Researcher: The target is a c-type cytochrome from Pseudidiomarina, possibly just one domain of it.

Target sequence: MKLGFARTAYPVILSASVVLAALISQDAHAVNGKKSYAANCQACHQAEGQGIPGAFPPLNDNPHIQQDKLHIARTVLKGMSGELEVKGKTYNAAMPAQPHLTDVEIAQIATYILQQFDNGGGTVTPEEVAEVREEVNK

Starting minibinder sequence: SPMTEAELRAFRQLEAQLDAAFAIVDRKRRASGDPELAEFYERMADGYEIQKENFQSDSPAKRQVALQILRIMLRHLRAQ

A model of the two together, with the target as the first chain:
């Protein structure tokens, strides 16, 4: 009986592997967000998401982002043009769509902006980005 | 994929226009001493260097986004 129970280590190993895979996915998601933001957003929106006066709106402490965690994903996937008000200031938005960015990259960017730019936290998953991509492409 | 002749021509034209527009805004910020215009100039100049690097990408999609952003930057510089 004791030697027979030595084979139950396989179920324990599988359970640990599932937990480790989940932790690795979350960690990779958070770590890569800063790099993906720097590569794809920072030229206009700046290192702290402060934007450029009169040209590019701030992404920090932004009510549109705070009210809808998927706002970044929609904007990246379909672009934005026209009038946008942020914190009482009006911008003539002209942001190109970047539909070539992967769902993982966009999820990392959106999560980074939510967590690091005074937007109240939260997480955007690649699955949620895939749903937004489907809606934008209708 | 390799950069096309048309992409390079568009970039060279934009670069010449952007360099001229930056020179105009640089003169205005120095003459006025306006700190908001100085902030605008410095941040746009940093972004311009990043987009010049992005245009060197092997990805055609990244090169095209860089050209679009450069056109947007030119519009904002000229509006100053």
């Amino acid at each position: 009986m004791k030697l027979g129970f030595a084979r139950t280590a396989y179920p324990v190993i599988l359970s640990a592997s599932v937990v480790l895979a989940a932790l690795i996915s979350q960690d990779a998601h958070a770590v890569n967000g800063k790099k993906s933001y720097a590569a794809n957003c920072q030229a206009c929106h700046q290192a702290e998401g402060q934007g450029i006066p009169g040209a590019f709106p701030p992404l920090n402490d932004n009510p549109h982002i705070q009210q809808d965690k998927l706002h970044i994903a929609r904007t990246v996937l379909k672009g934005m043009s026209g009038e946008l008000e942020v914190k009482g200031k009006t911008y003539n938005a002209a942001m190109p769509a970047q539909p070539h960015l992967t769902d993982v990259e966009i999820a990392q960017i959106a999560t980074y902006i939510l967590q690091q730019f005074d937007n109240g936290g939260g997480t955007v998953t690649p699955e949620e980005v895939a749903e937004v991509r489907e809606e934008v492409n209708k | 994929s390799p950069m096309t002749e048309a992409e390079l021509r568009a970039f060279r034209q934009l670069e010449a226009q952007l360099d001229a527009a930056f020179a105009i805004v640089d003169r205005k910020r120095r003459a006025s001493g306006d700190p908001e215009l100085a902030e605008f100039y410095e941040r746009m100049a940093d972004g311009y260097e990043i987009q010049k690097e992005n245009f060197q990408s092997d990805s055609p999609a990244k090169r095209q986004v860089a050209l679009q952003i450069l056109r947007i930057m030119l519009r904002h510089l000229r509006a100053q």

Modeller: All structures and binding outcomes here are computed, and none is measured.

Researcher: The first step is I69->V, in the binder's helix 3. Does it make the binder–target association less stable?

Modeller: No, association is predicted to become more stable, so this design is now the running best. Valine is a methylene group shorter than isoleucine, yet it still rests against the target's P96. Elsewhere, binder Q51 comes to lie against target A43, and binder M73 against target F56. The smaller side chain may let the two surfaces settle closer together.

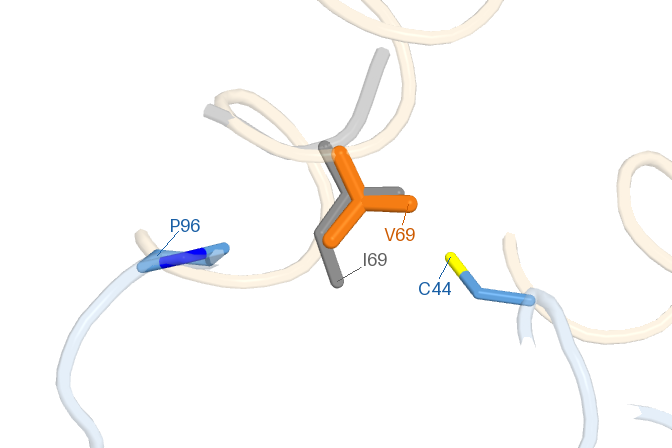
I69->V beside target C44 and P96, with the old side chain in gray, the new one in orange and the target's residues in blue. In every panel, a dashed line is a polar contact in that particular model; only those that persist from model to model count as bonds in the text.

Researcher: What is your verdict on F40->L, in helix 2: a help, a hindrance, or neither for binding?

Modeller: A large hindrance, by the prediction. Leucine still meets the target's I52, as phenylalanine does. However, binder R43 loses its contact with target Q50 and its hydrogen bond to the backbone of target G51, while binder M73 leaves target F56. The broad aromatic ring may brace the binder against this loop in a way that leucine cannot.

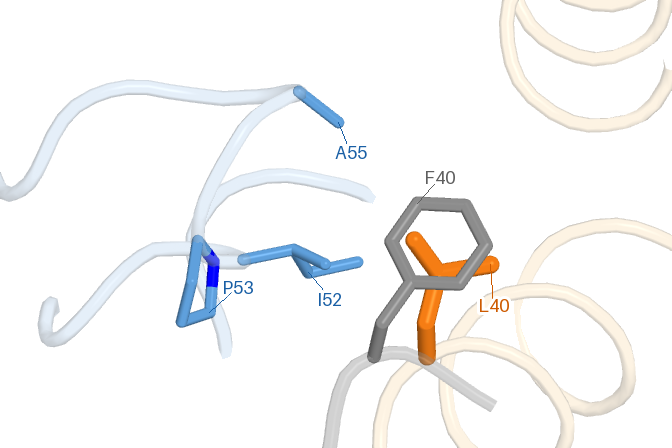
F40->L with target I52, P53 and A55.

Researcher: Tell me if M44->L, one turn further along helix 2, compromises binding.

Modeller: Yes, predicted binding is badly compromised. Methionine spans the target's I52 and F56, whereas leucine reaches only I52. The same R43 and M73 contacts disappear as in the previous step. Both side chains are hydrophobic, so shape is the likely issue: methionine is long and flexible, while leucine is shorter and branched.

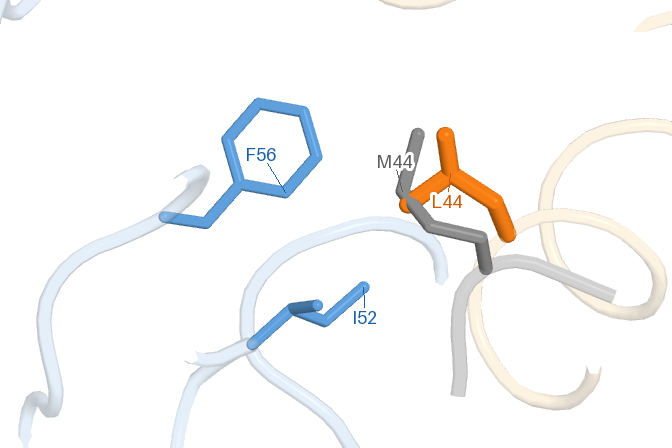
M44->L with target I52 and F56.

Researcher: What happens to binding in the I72->V variant, in helix 3?

Modeller: It likely goes down a long way. Valine keeps isoleucine's partners, the target's F56 and A94, although neighboring binder M73 loses touch with F56. That seems a small change for so large an effect. I infer that this spot needs isoleucine's full volume, even though the same trim is favorable at binder position 69.

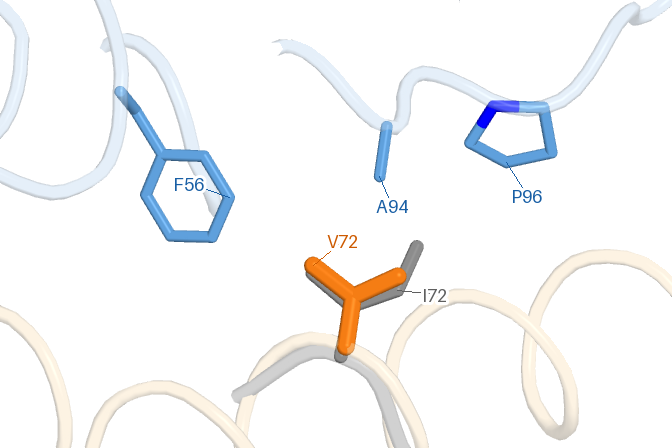
I72->V with target F56, A94 and P96.

Researcher: Tighter or looser binding after E36->M, in helix 2?

Modeller: Looser, in the model. The glutamate lies against the target's P53, which methionine only grazes. Binder H76 gains a hydrogen bond to the backbone of target A55, but binder E39, Q51 and M73 come away from target P53, A43 and F56, respectively. A greasier side chain does not automatically sit better on a proline, and the new hydrogen bond apparently cannot offset the losses.

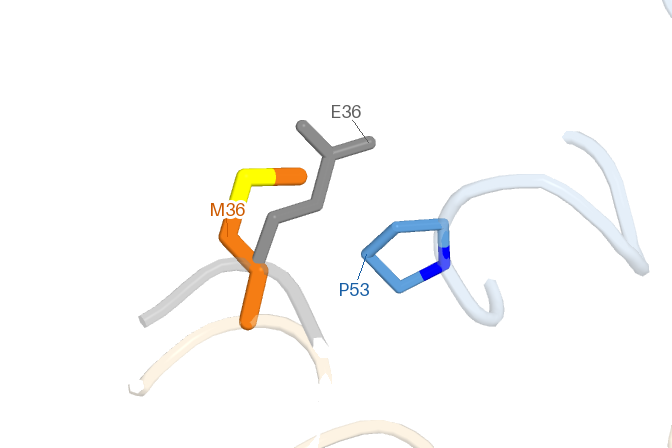
E36->M with target P53.

Researcher: True or false: relative to the running best, M44->Q would favor binding.

Modeller: False; it is predicted to disfavor binding strongly. Methionine bridges the target's I52 and F56, but with glutamine the binder has no reliable modelled placement, so I cannot describe new contacts. Glutamine is similar in length, but its polar amide is probably costly to bury against these nonpolar residues. Together with the leucine result, this suggests that position 44 needs both reach and hydrophobicity.

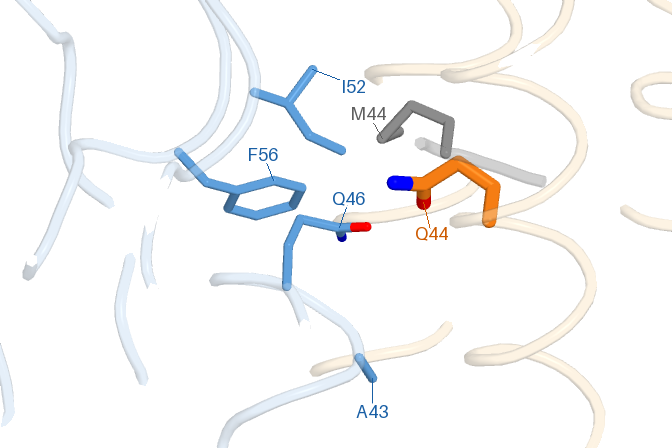
M44->Q with target A43, Q46, I52 and F56.

Researcher: Does G47->Y, also in helix 2, make the association less stable?

Modeller: Yes, association is expected to become far less stable. The glycine just brushes the target's A43, and with tyrosine it becomes uncertain how the binder docks at all. Glycine has no side chain and lets a helix approach a surface closely. A plausible reading is that there is no room here for a large ring.

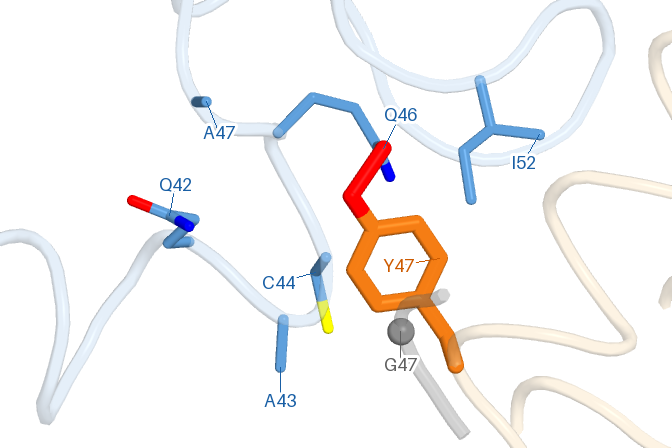
G47->Y with target Q42, A43, C44, Q46, A47 and I52.

Researcher: Is K62->T, in helix 3, a help, a hindrance, or neither?

Modeller: Neither, really: predicted binding is about the same, and the running best keeps its lysine. That lysine makes only glancing contact with the target's N40 and H100, and threonine has no consistent partner. The long, positively charged side chain seems to contribute little at this edge of the interface.

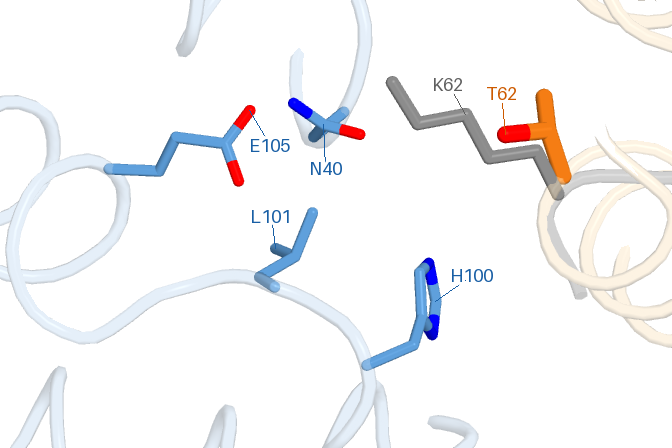
K62->T with target N40, H100, L101 and E105.

Researcher: Tell me whether E36->Y compromises binding.

Modeller: Yes, the model has binding compromised. Glutamate's contact with the target's P53 is gone, and tyrosine finds no lasting replacement. Aromatic rings often stack well on proline, but this one does not. Since methionine also falls short here, glutamate may simply fit this spot better, though the contacts do not show whether its charge matters.

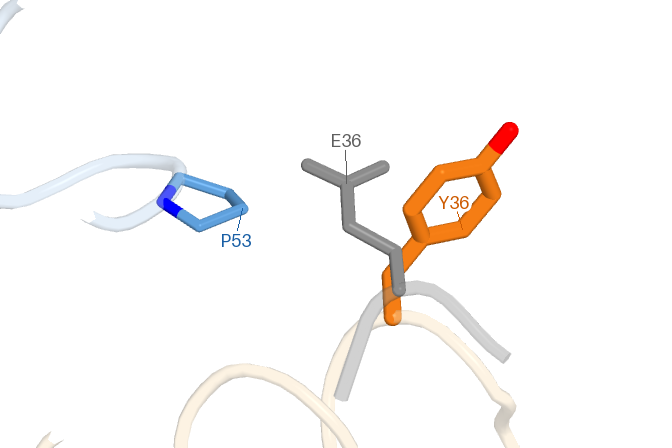
E36->Y with target P53.

Researcher: What happens to binding with I72->S?

Modeller: It likely drops sharply. Isoleucine sits firmly on the target's F56 and A94, while serine hardly reaches either. Binder E36 also loses its contact with target P53. A small polar side chain probably leaves this hydrophobic patch poorly covered, which agrees with the valine result: both reductions in size are costly.

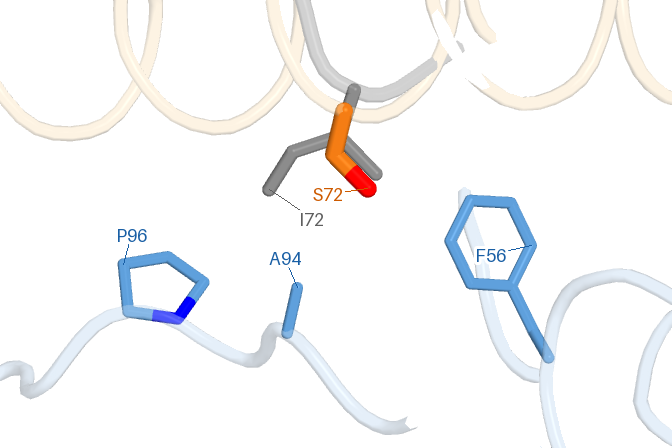
I72->S with target F56, A94 and P96.

Researcher: Tighter or looser after D46->Q, in helix 2?

Modeller: Looser, according to the prediction. The binder's aspartate has no regular partner on the target, and the glutamine replacing it only skims the target's own Q46. The contacts do not explain the decline. Removing a negative charge could matter, but that is a guess.

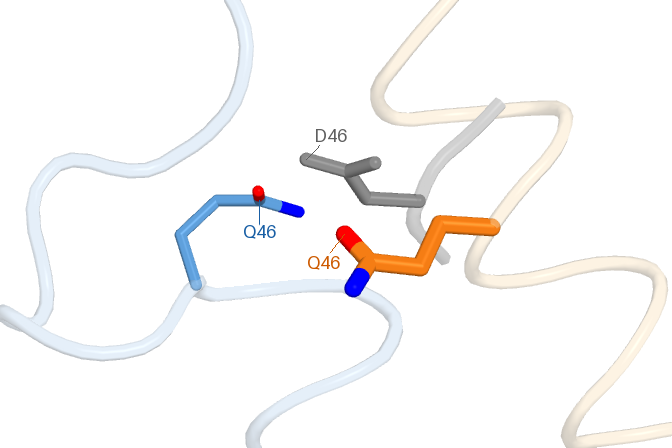
Binder D46->Q with target Q46.

Researcher: True or false: relative to the running best, M73->Q, in helix 3, would favor binding.

Modeller: False; the model says it would disfavor binding. Methionine lies against the target's F56, which glutamine scarcely touches, and binder E36 slips off target P53. Methionine's sulfur and nonpolar carbons generally pair well with an aromatic ring, so an amide that prefers water is probably a poorer match.

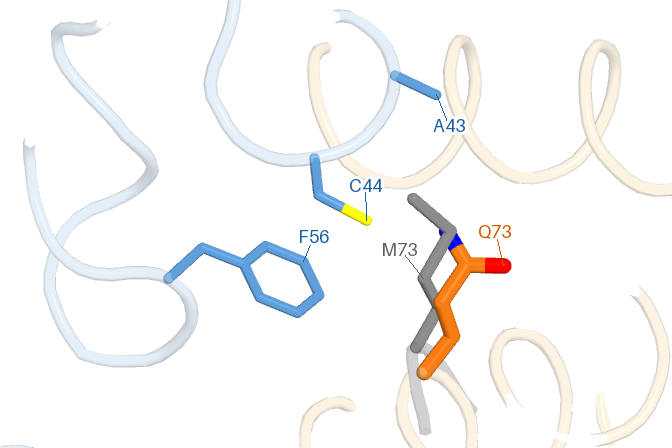
M73->Q with target A43, C44 and F56.

Researcher: Does A61->V, in helix 3, make the association less stable?

Modeller: Yes, much less stable in the prediction. Both alanine and valine contact the target's H100, but with valine, binder Q51 loses target A43 and binder M73 loses target F56. The extra bulk may push the binder out of position. Valine is also less comfortable in a helix than alanine, which could contribute.

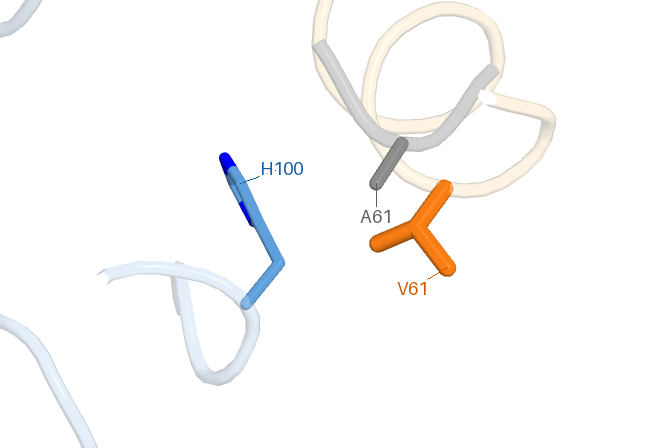
A61->V with target H100.

Researcher: Your verdict on Q51->A, in helix 2: help, hindrance, or neither?

Modeller: A predicted help, so this edit joins I69->V in the running best. Glutamine presses against the target's A43, whereas alanine touches it only lightly. Meanwhile, binder V69 shifts from target P96 to target C44. Removing a bulky polar group may allow a better overall fit, and alanine suits a helix well. A side chain can be in contact with the target without being the best choice.

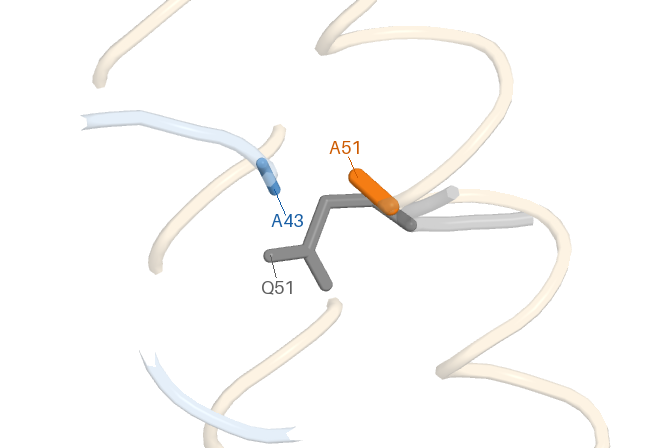
Q51->A with target A43.

Researcher: Tell me if R43->T, in helix 2, compromises binding.

Modeller: No, predicted binding is intact, but with no clear gain the running best retains arginine. Threonine preserves the backbone hydrogen bond with the target's Q46 and the packing against target Q46 and I52. It gives up arginine's contact with target Q50 and the hydrogen bond to the backbone of target G51. Those therefore look dispensable, and their loss with F40->L and M44->L may be a symptom of poor fit rather than its cause.

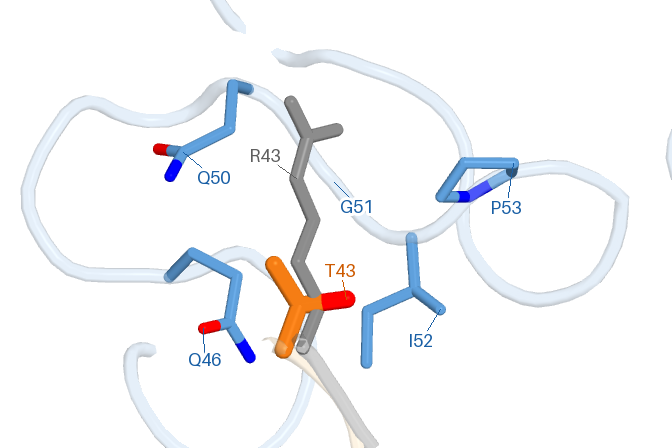
R43->T with target Q46, Q50, G51, I52 and P53.

Researcher: What happens to binding in the M73->A variant?

Modeller: It likely goes down. In the running best, methionine reaches both A43 and F56 of the target, while alanine makes no dependable contact. Alanine is nonpolar but short, and glutamine is long but polar. As both lose ground, this position appears to need length and hydrophobicity together.

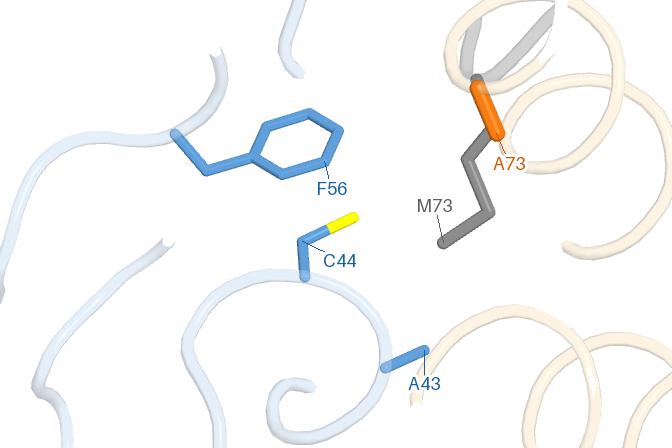
M73->A with target A43, C44 and F56.

Researcher: Which design comes out best overall?

Modeller: The one carrying I69->V and Q51->A. It is predicted to bind far better than the starting design, and its interface is modelled with confidence.

Final sequence: SPMTEAELRAFRQLEAQLDAAFAIVDRKRRASGDPELAEFYERMADGYEIAKENFQSDSPAKRQVALQVLRIMLRHLRAQ

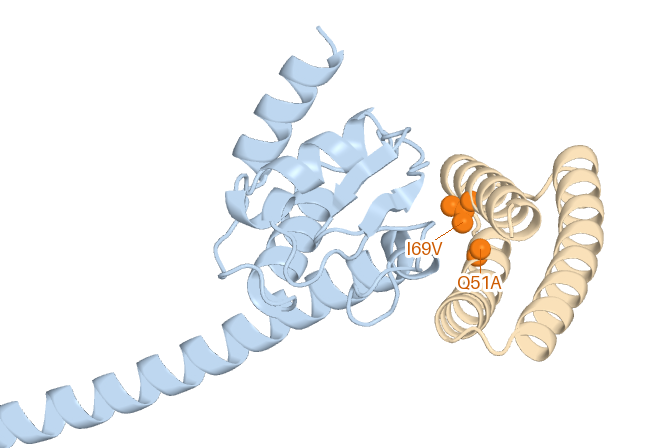
The whole final complex, with the target in pale blue, the binder in pale orange and the side chains that differ from the start as orange spheres.

Researcher: What does this target want from a binder?

Modeller: The predictions favor close hydrophobic packing from helices 2 and 3 onto the target's loops, especially around its I52 and F56. On the binder, that means an aromatic F40 against I52, a flexible M44 spanning I52 and F56, a full-sized I72 on F56, A94 and P96, and a long, nonpolar M73 reaching A43 and F56.

Around that core, they favor small binder residues: G47 and A51 near target A43, A61 at target H100, and V69 at target C44. Binder E36 and D46 are best kept, for less clear reasons, while positions 43 and 62 each tolerate threonine. Binder E39, I50, N54, V65, Q68 and H76 also contact the target, but no step tests their preferences.

The changes to avoid, going by the predictions, are shorter or polar side chains in the hydrophobic core, added bulk at binder positions 47 and 61, and trading E36 for a large hydrophobic residue.